# A nanobody against a bacterial DUF86 domain-containing protein

The starting design is a 117-residue nanobody (VHH) that sits against a mostly helical face of its target, a bacterial DUF86 domain-containing protein. All structures and effects on binding are computational predictions, not measurements.

Target sequence: MPDLEIIEKRIASFIEDLQNLKKYQNVTAEDIKKDKDILWILERGIYLLIQNLLDMLAHIVSADFNEKWDSYSDINEILVKHSMITEEDKMVLNQMAGFRNRLSHEYLSLDTNVLINIINNRLTDFSKFLLIIKNYCNL

Starting design: QWQLVESGGGLVQAGGSLRLSCTASGFTFRLYDMGWYRQTAGNEREWVAFISSTGSTNYADSVKGRFTISRDNAKNTVYLQMNSLKPEDTAVYYCAAFDIKRVKTSWGQGTPVTVSS

Numbering is sequential along each chain, with no antibody scheme. In CDR1, L31 rests on target M91 and D33 forms a salt bridge with target R122. In CDR2, F50 lies against target N117 and N121, and T54 against target E88. CDR3 sets F98 on target N117, I100 on target Q95 and F99, and V103 among target F99, R102, L110 and V114.

Each step modifies the parent, the best design so far. Substitutions carry forward only when a variant becomes the parent.

## CDR3 and CDR2 around target F99 and N117

Step 1. For I100→V, we'd expect binding on par with the parent's. Valine is one carbon smaller but still reaches target Q95 and F99, and binder S53 gains a hydrogen bond to target R122. The parent keeps isoleucine.

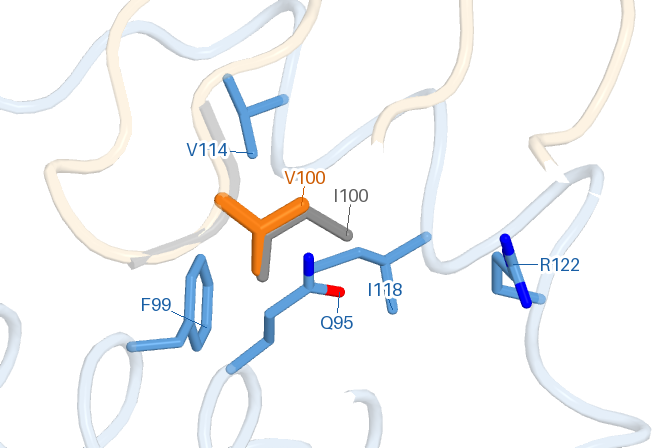
I100→V near target Q95 and F99, with the old side chain gray, the new one orange and target residues blue. In every panel, a dashed line is a polar contact in that particular model; the description keeps to bonds found in a majority of the models.

Step 2. With F50→Y/I100→F applied, predicted binding is greatly reduced. Both side chains grow, so crowding is plausible, but the variant cannot be placed reliably on the target and neither substitution can be singled out.

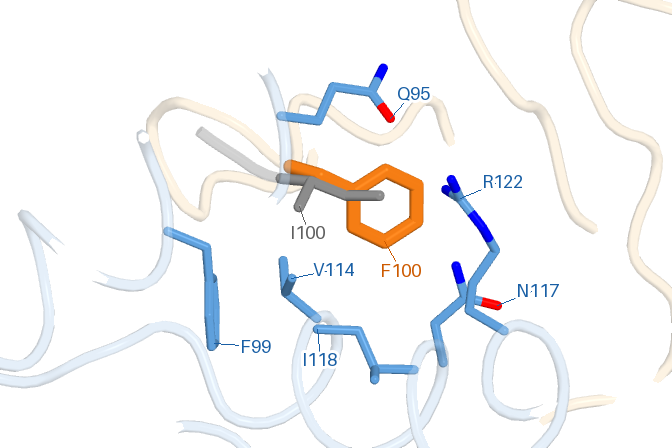
I100→F near target Q95, F99 and I118.

Step 3. The predicted effect of V103→L is strongly detrimental. Valine nestles among target side chains while its backbone hydrogen-bonds to that of target D111. Leucine may be too long here, though there is no dependable structure to confirm it.

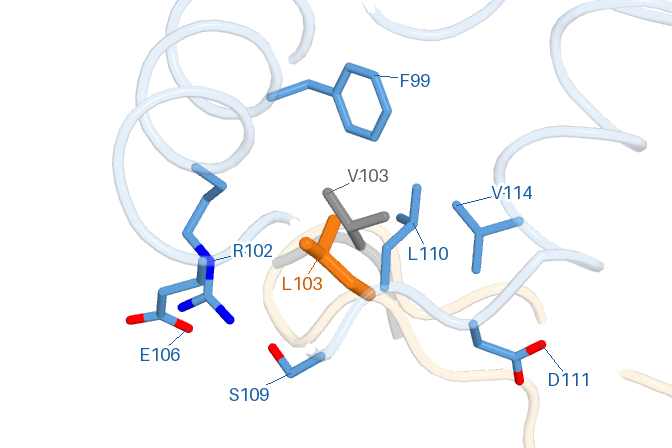
V103→L among target F99, R102, L110 and V114.

## CDR1 and CDR3 around target Q95 and R122

Step 4. L31→Y/K101→Q is predicted to make a better binder, and becomes the parent. Y31 keeps leucine's contact with target M91 and adds a backbone hydrogen bond to target Q95. K101 rests on target G98, whereas Q101 only grazes that area. The new bond may help, as may removing a positive charge near target R102.

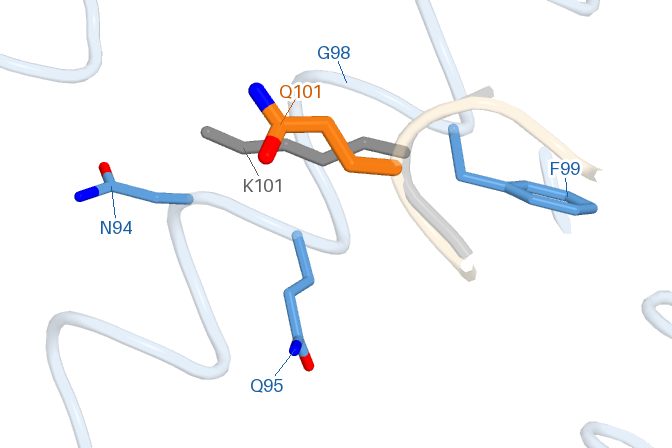
K101→Q beside target N94, Q95 and G98.

Step 5. For Y31→L/D33→Y, we'd expect much weaker binding than the parent's. No reliable placement emerges. Tyrosine cannot replace the salt bridge from D33 to target R122, a plausible cause, but position 31 reverts at the same time.

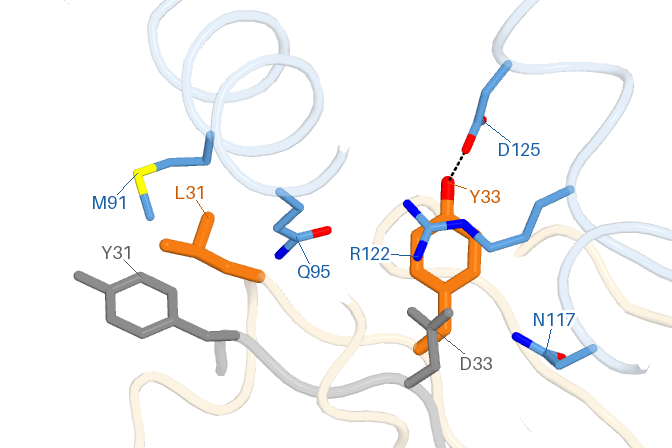
Y31→L/D33→Y near target M91, Q95, N117 and R122.

Step 6. With D33→E applied, modelled binding falls sharply. Glutamate keeps both the salt bridge to target R122 and the hydrogen bond to target N117. However, binder F50, N58 and F98 lose contacts with target N117, N121 and V114, respectively. The extra methylene may preserve the charge pair at the cost of the surrounding fit.

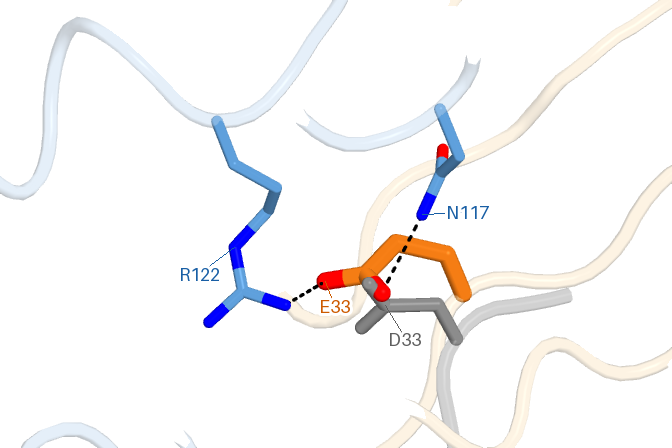
D33→E beside target N117 and R122.

Step 7. The computed effect of V103→L on this parent is again strongly detrimental. Leucine retains the backbone bond to target D111, but both it and binder F98 lose target V114. This suggests that the longer side chain keeps CDR3 from settling.

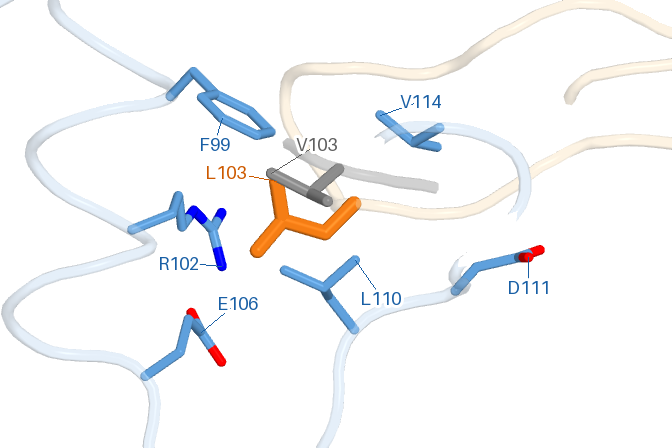
V103→L near target L110, D111 and V114.

Step 8. R30→L/Y31→K is predicted to bind about as well as the parent, which stays. Neither residue at position 30 engages the target steadily. K31 gives up target M91 but keeps the backbone bond to target Q95, so the aromatic ring appears dispensable.

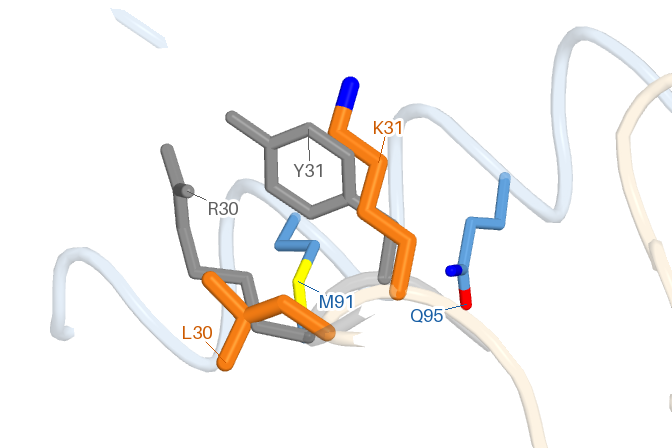
R30→L/Y31→K with target M91 and Q95.

## CDR3 and CDR2 around target N113–R122 and E88

Step 9. For I100→L, we'd expect weaker binding than the parent's. Leucine keeps target Q95 and F99 and also reaches target I118, so the contacts do not explain the decline. Isoleucine and the tolerated valine both branch at the β-carbon, a shape that may suit this site.

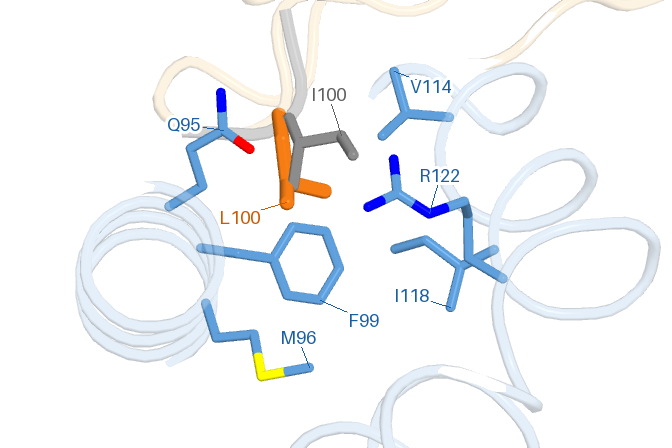
I100→L near target Q95, F99 and I118.

Step 10. With F98→I applied, predicted binding is enhanced, giving a new parent. Isoleucine stays on target V114 and N117 but leaves target N113, which now hydrogen-bonds to binder Y37. Binder I100 reaches target R122, and binder Q101 settles on target Q95. Removing the bulky ring may let its neighbors fit more closely.

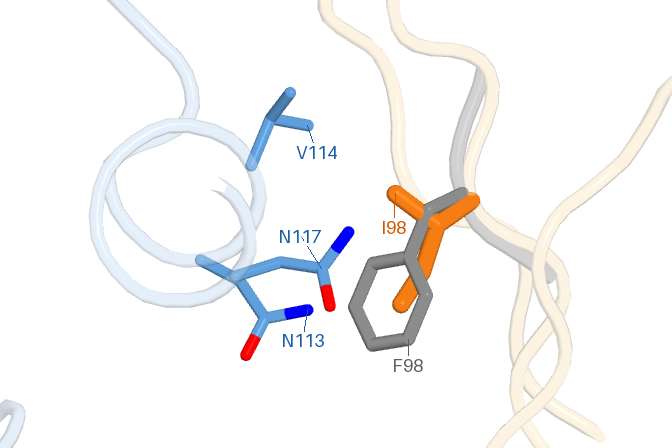
F98→I against target N113, V114 and N117.

Step 11. The modelled effect of T54→S is detrimental. Without threonine's methyl group, the residue only brushes target E88, and binder Y37 and T105 lose their hydrogen bonds to target N113. This small contact may steady the whole nanobody.

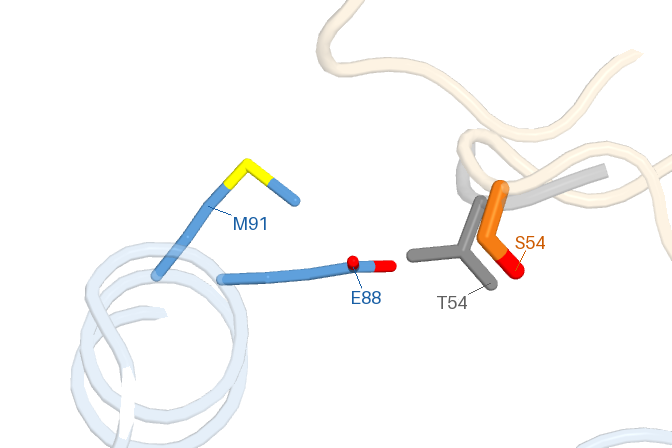
T54→S beside target E88 and M91.

Step 12. I100→L, now alongside I98, is predicted to make a poorer binder. Leucine keeps target Q95 but trades target F99 and R122 for I118, again consistent with a preference for β-branching.

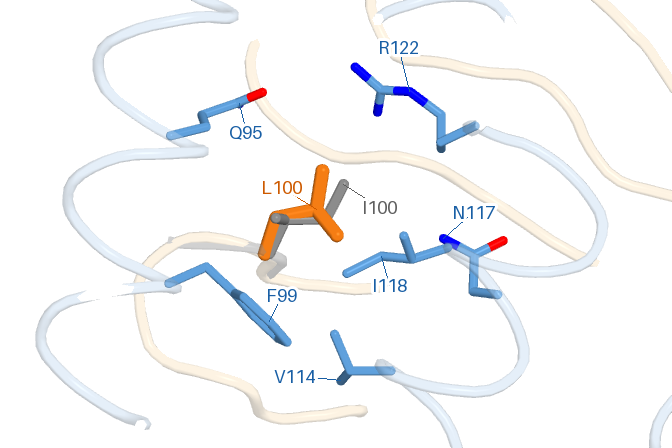
I100→L among target Q95, F99, I118 and R122.

Step 13. For S53→A/Q101→E, we'd expect binding similar to the parent's. Position 53 makes only glancing contact either way, and E101 lies on target Q95 as glutamine does. Neither substitution is carried forward.

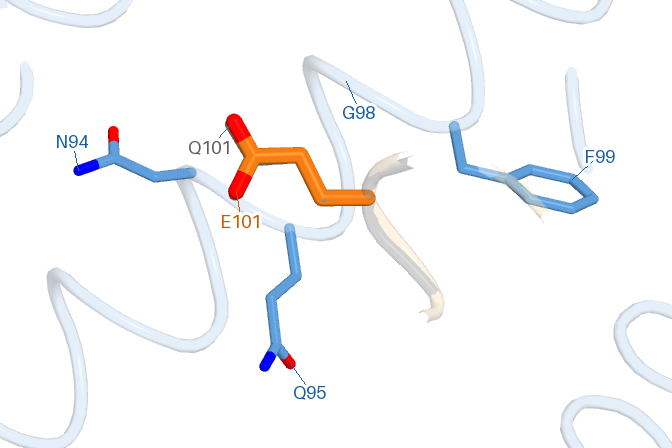
Q101→E beside target Q95 and G98.

## CDR2, its neighboring loops and the framework

Step 14. With F50→Y applied, computed binding is reduced. The ring still lies on target N117 and N121, but binder Y37 and T105 lose their bonds to target N113. Accommodating the hydroxyl may shift the nanobody.

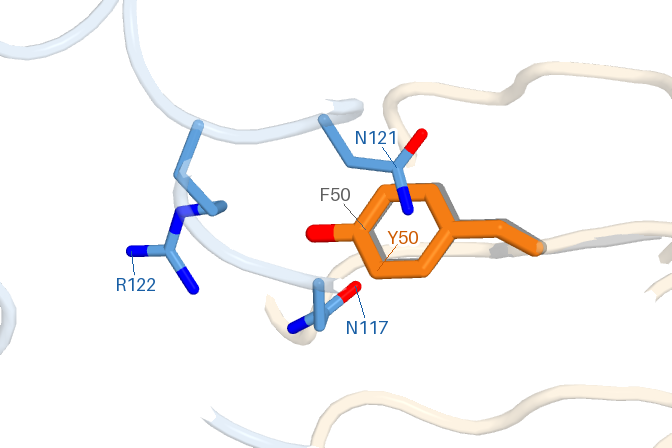
F50→Y against target N117 and N121.

Step 15. The predicted effect of Y31→S/F50→L is favorable, and this variant becomes the parent. S31 leaves target M91 but keeps the backbone bond to target Q95, while L50 leaves target N117 but keeps N121. Framework E44 gains contact with target A29 and K33, and framework E46 hydrogen-bonds to the backbone of A29. These gains may outweigh hydrogen bonds lost at target N113 and N121, though the two substitutions are not tested separately.

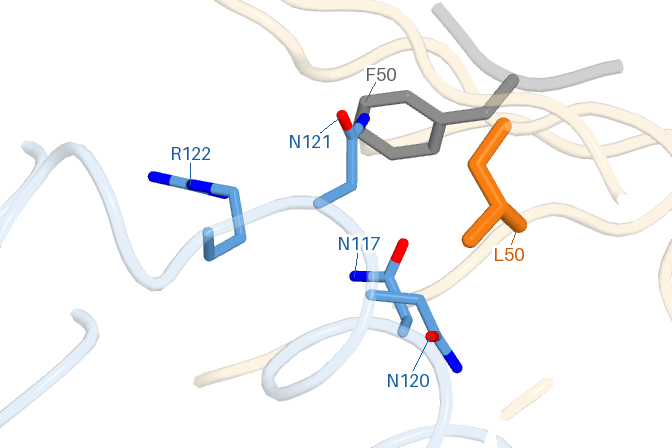
F50→L near target N117, N120 and N121.

Step 16. L50→F/Q101→K is expected to make a poorer binder. The ring touches target N117, N121 and R122, and the lost hydrogen bonds return, but the new framework contacts go. K101 still rests on target Q95. The pattern suggests that the framework contacts matter, although lysine's charge could contribute.

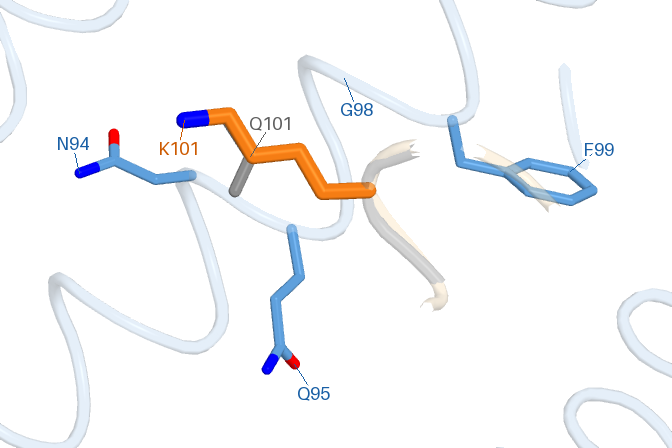
Q101→K beside target Q95 and G98.

Step 17. For L50→S, we'd expect weaker binding than the parent's. Serine hydrogen-bonds to target N121 instead of packing against it, and the same framework contacts disappear. Small size alone seems insufficient, and some nonpolar bulk probably helps.

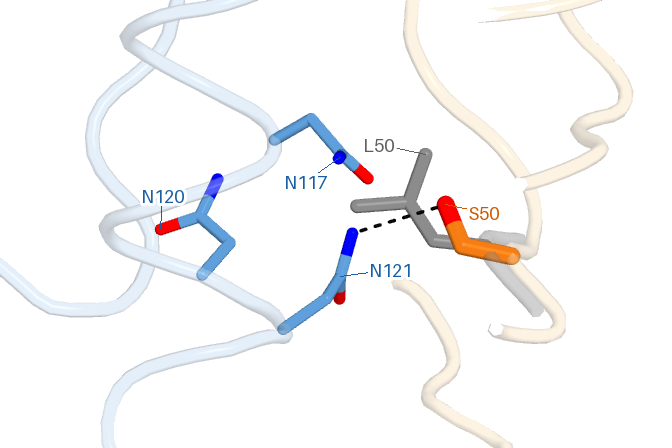
L50→S near target N117, N120 and N121.

Step 18. With S52→Q/I98→H applied, predicted binding is greatly reduced. Q52 keeps target R122 and adds a hydrogen bond to the backbone of target N121. H98 leaves target V114 and N117 for N113, and the framework loses target A29. Losing nonpolar contact at position 98 is a plausible cause, but the longer Q52 may share the blame.

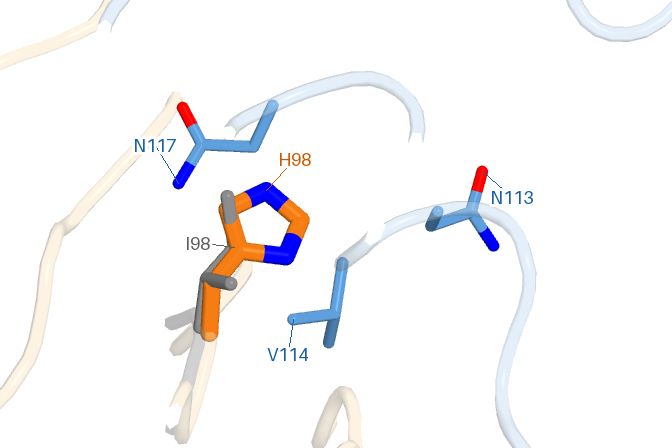
I98→H near target N113, V114 and N117.

## The whole interface

The best design comes from step 15. It carries L31→S/F50→L/F98→I/K101→Q and is predicted to bind far better than the starting design, with a confidently modelled interface.

Final design: QWQLVESGGGLVQAGGSLRLSCTASGFTFRSYDMGWYRQTAGNEREWVALISSTGSTNYADSVKGRFTISRDNAKNTVYLQMNSLKPEDTAVYYCAAIDIQRVKTSWGQGTPVTVSS

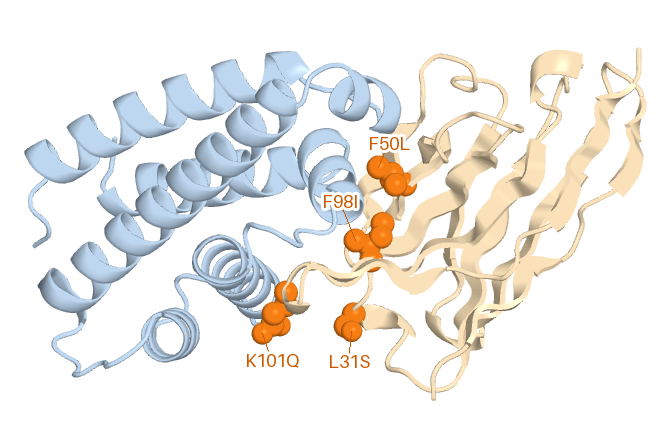
The final complex, with the target pale blue, the binder pale orange and side chains that differ from the start as orange spheres.

The predictions favor compact, β-branched, nonpolar side chains in CDR3: I98 on target V114 and N117, isoleucine or valine at 100 on target Q95 and F99, and V103 among target F99, L110 and V114. They also favor the short acid D33 opposite target R122, and T54 against target E88. L50, introduced together with S31, accompanies framework contact with target A29 and K33. Binder position 31 is more permissive, apparently because it bonds through its backbone, and position 101 seems to accept glutamine or glutamate.

The predictions disfavor leucine at 100 or 103, glutamate at 33, serine at 54, and tyrosine or serine at 50. Several of these are conservative substitutions, so against this target, side-chain length and branching appear to matter as much as chemical class.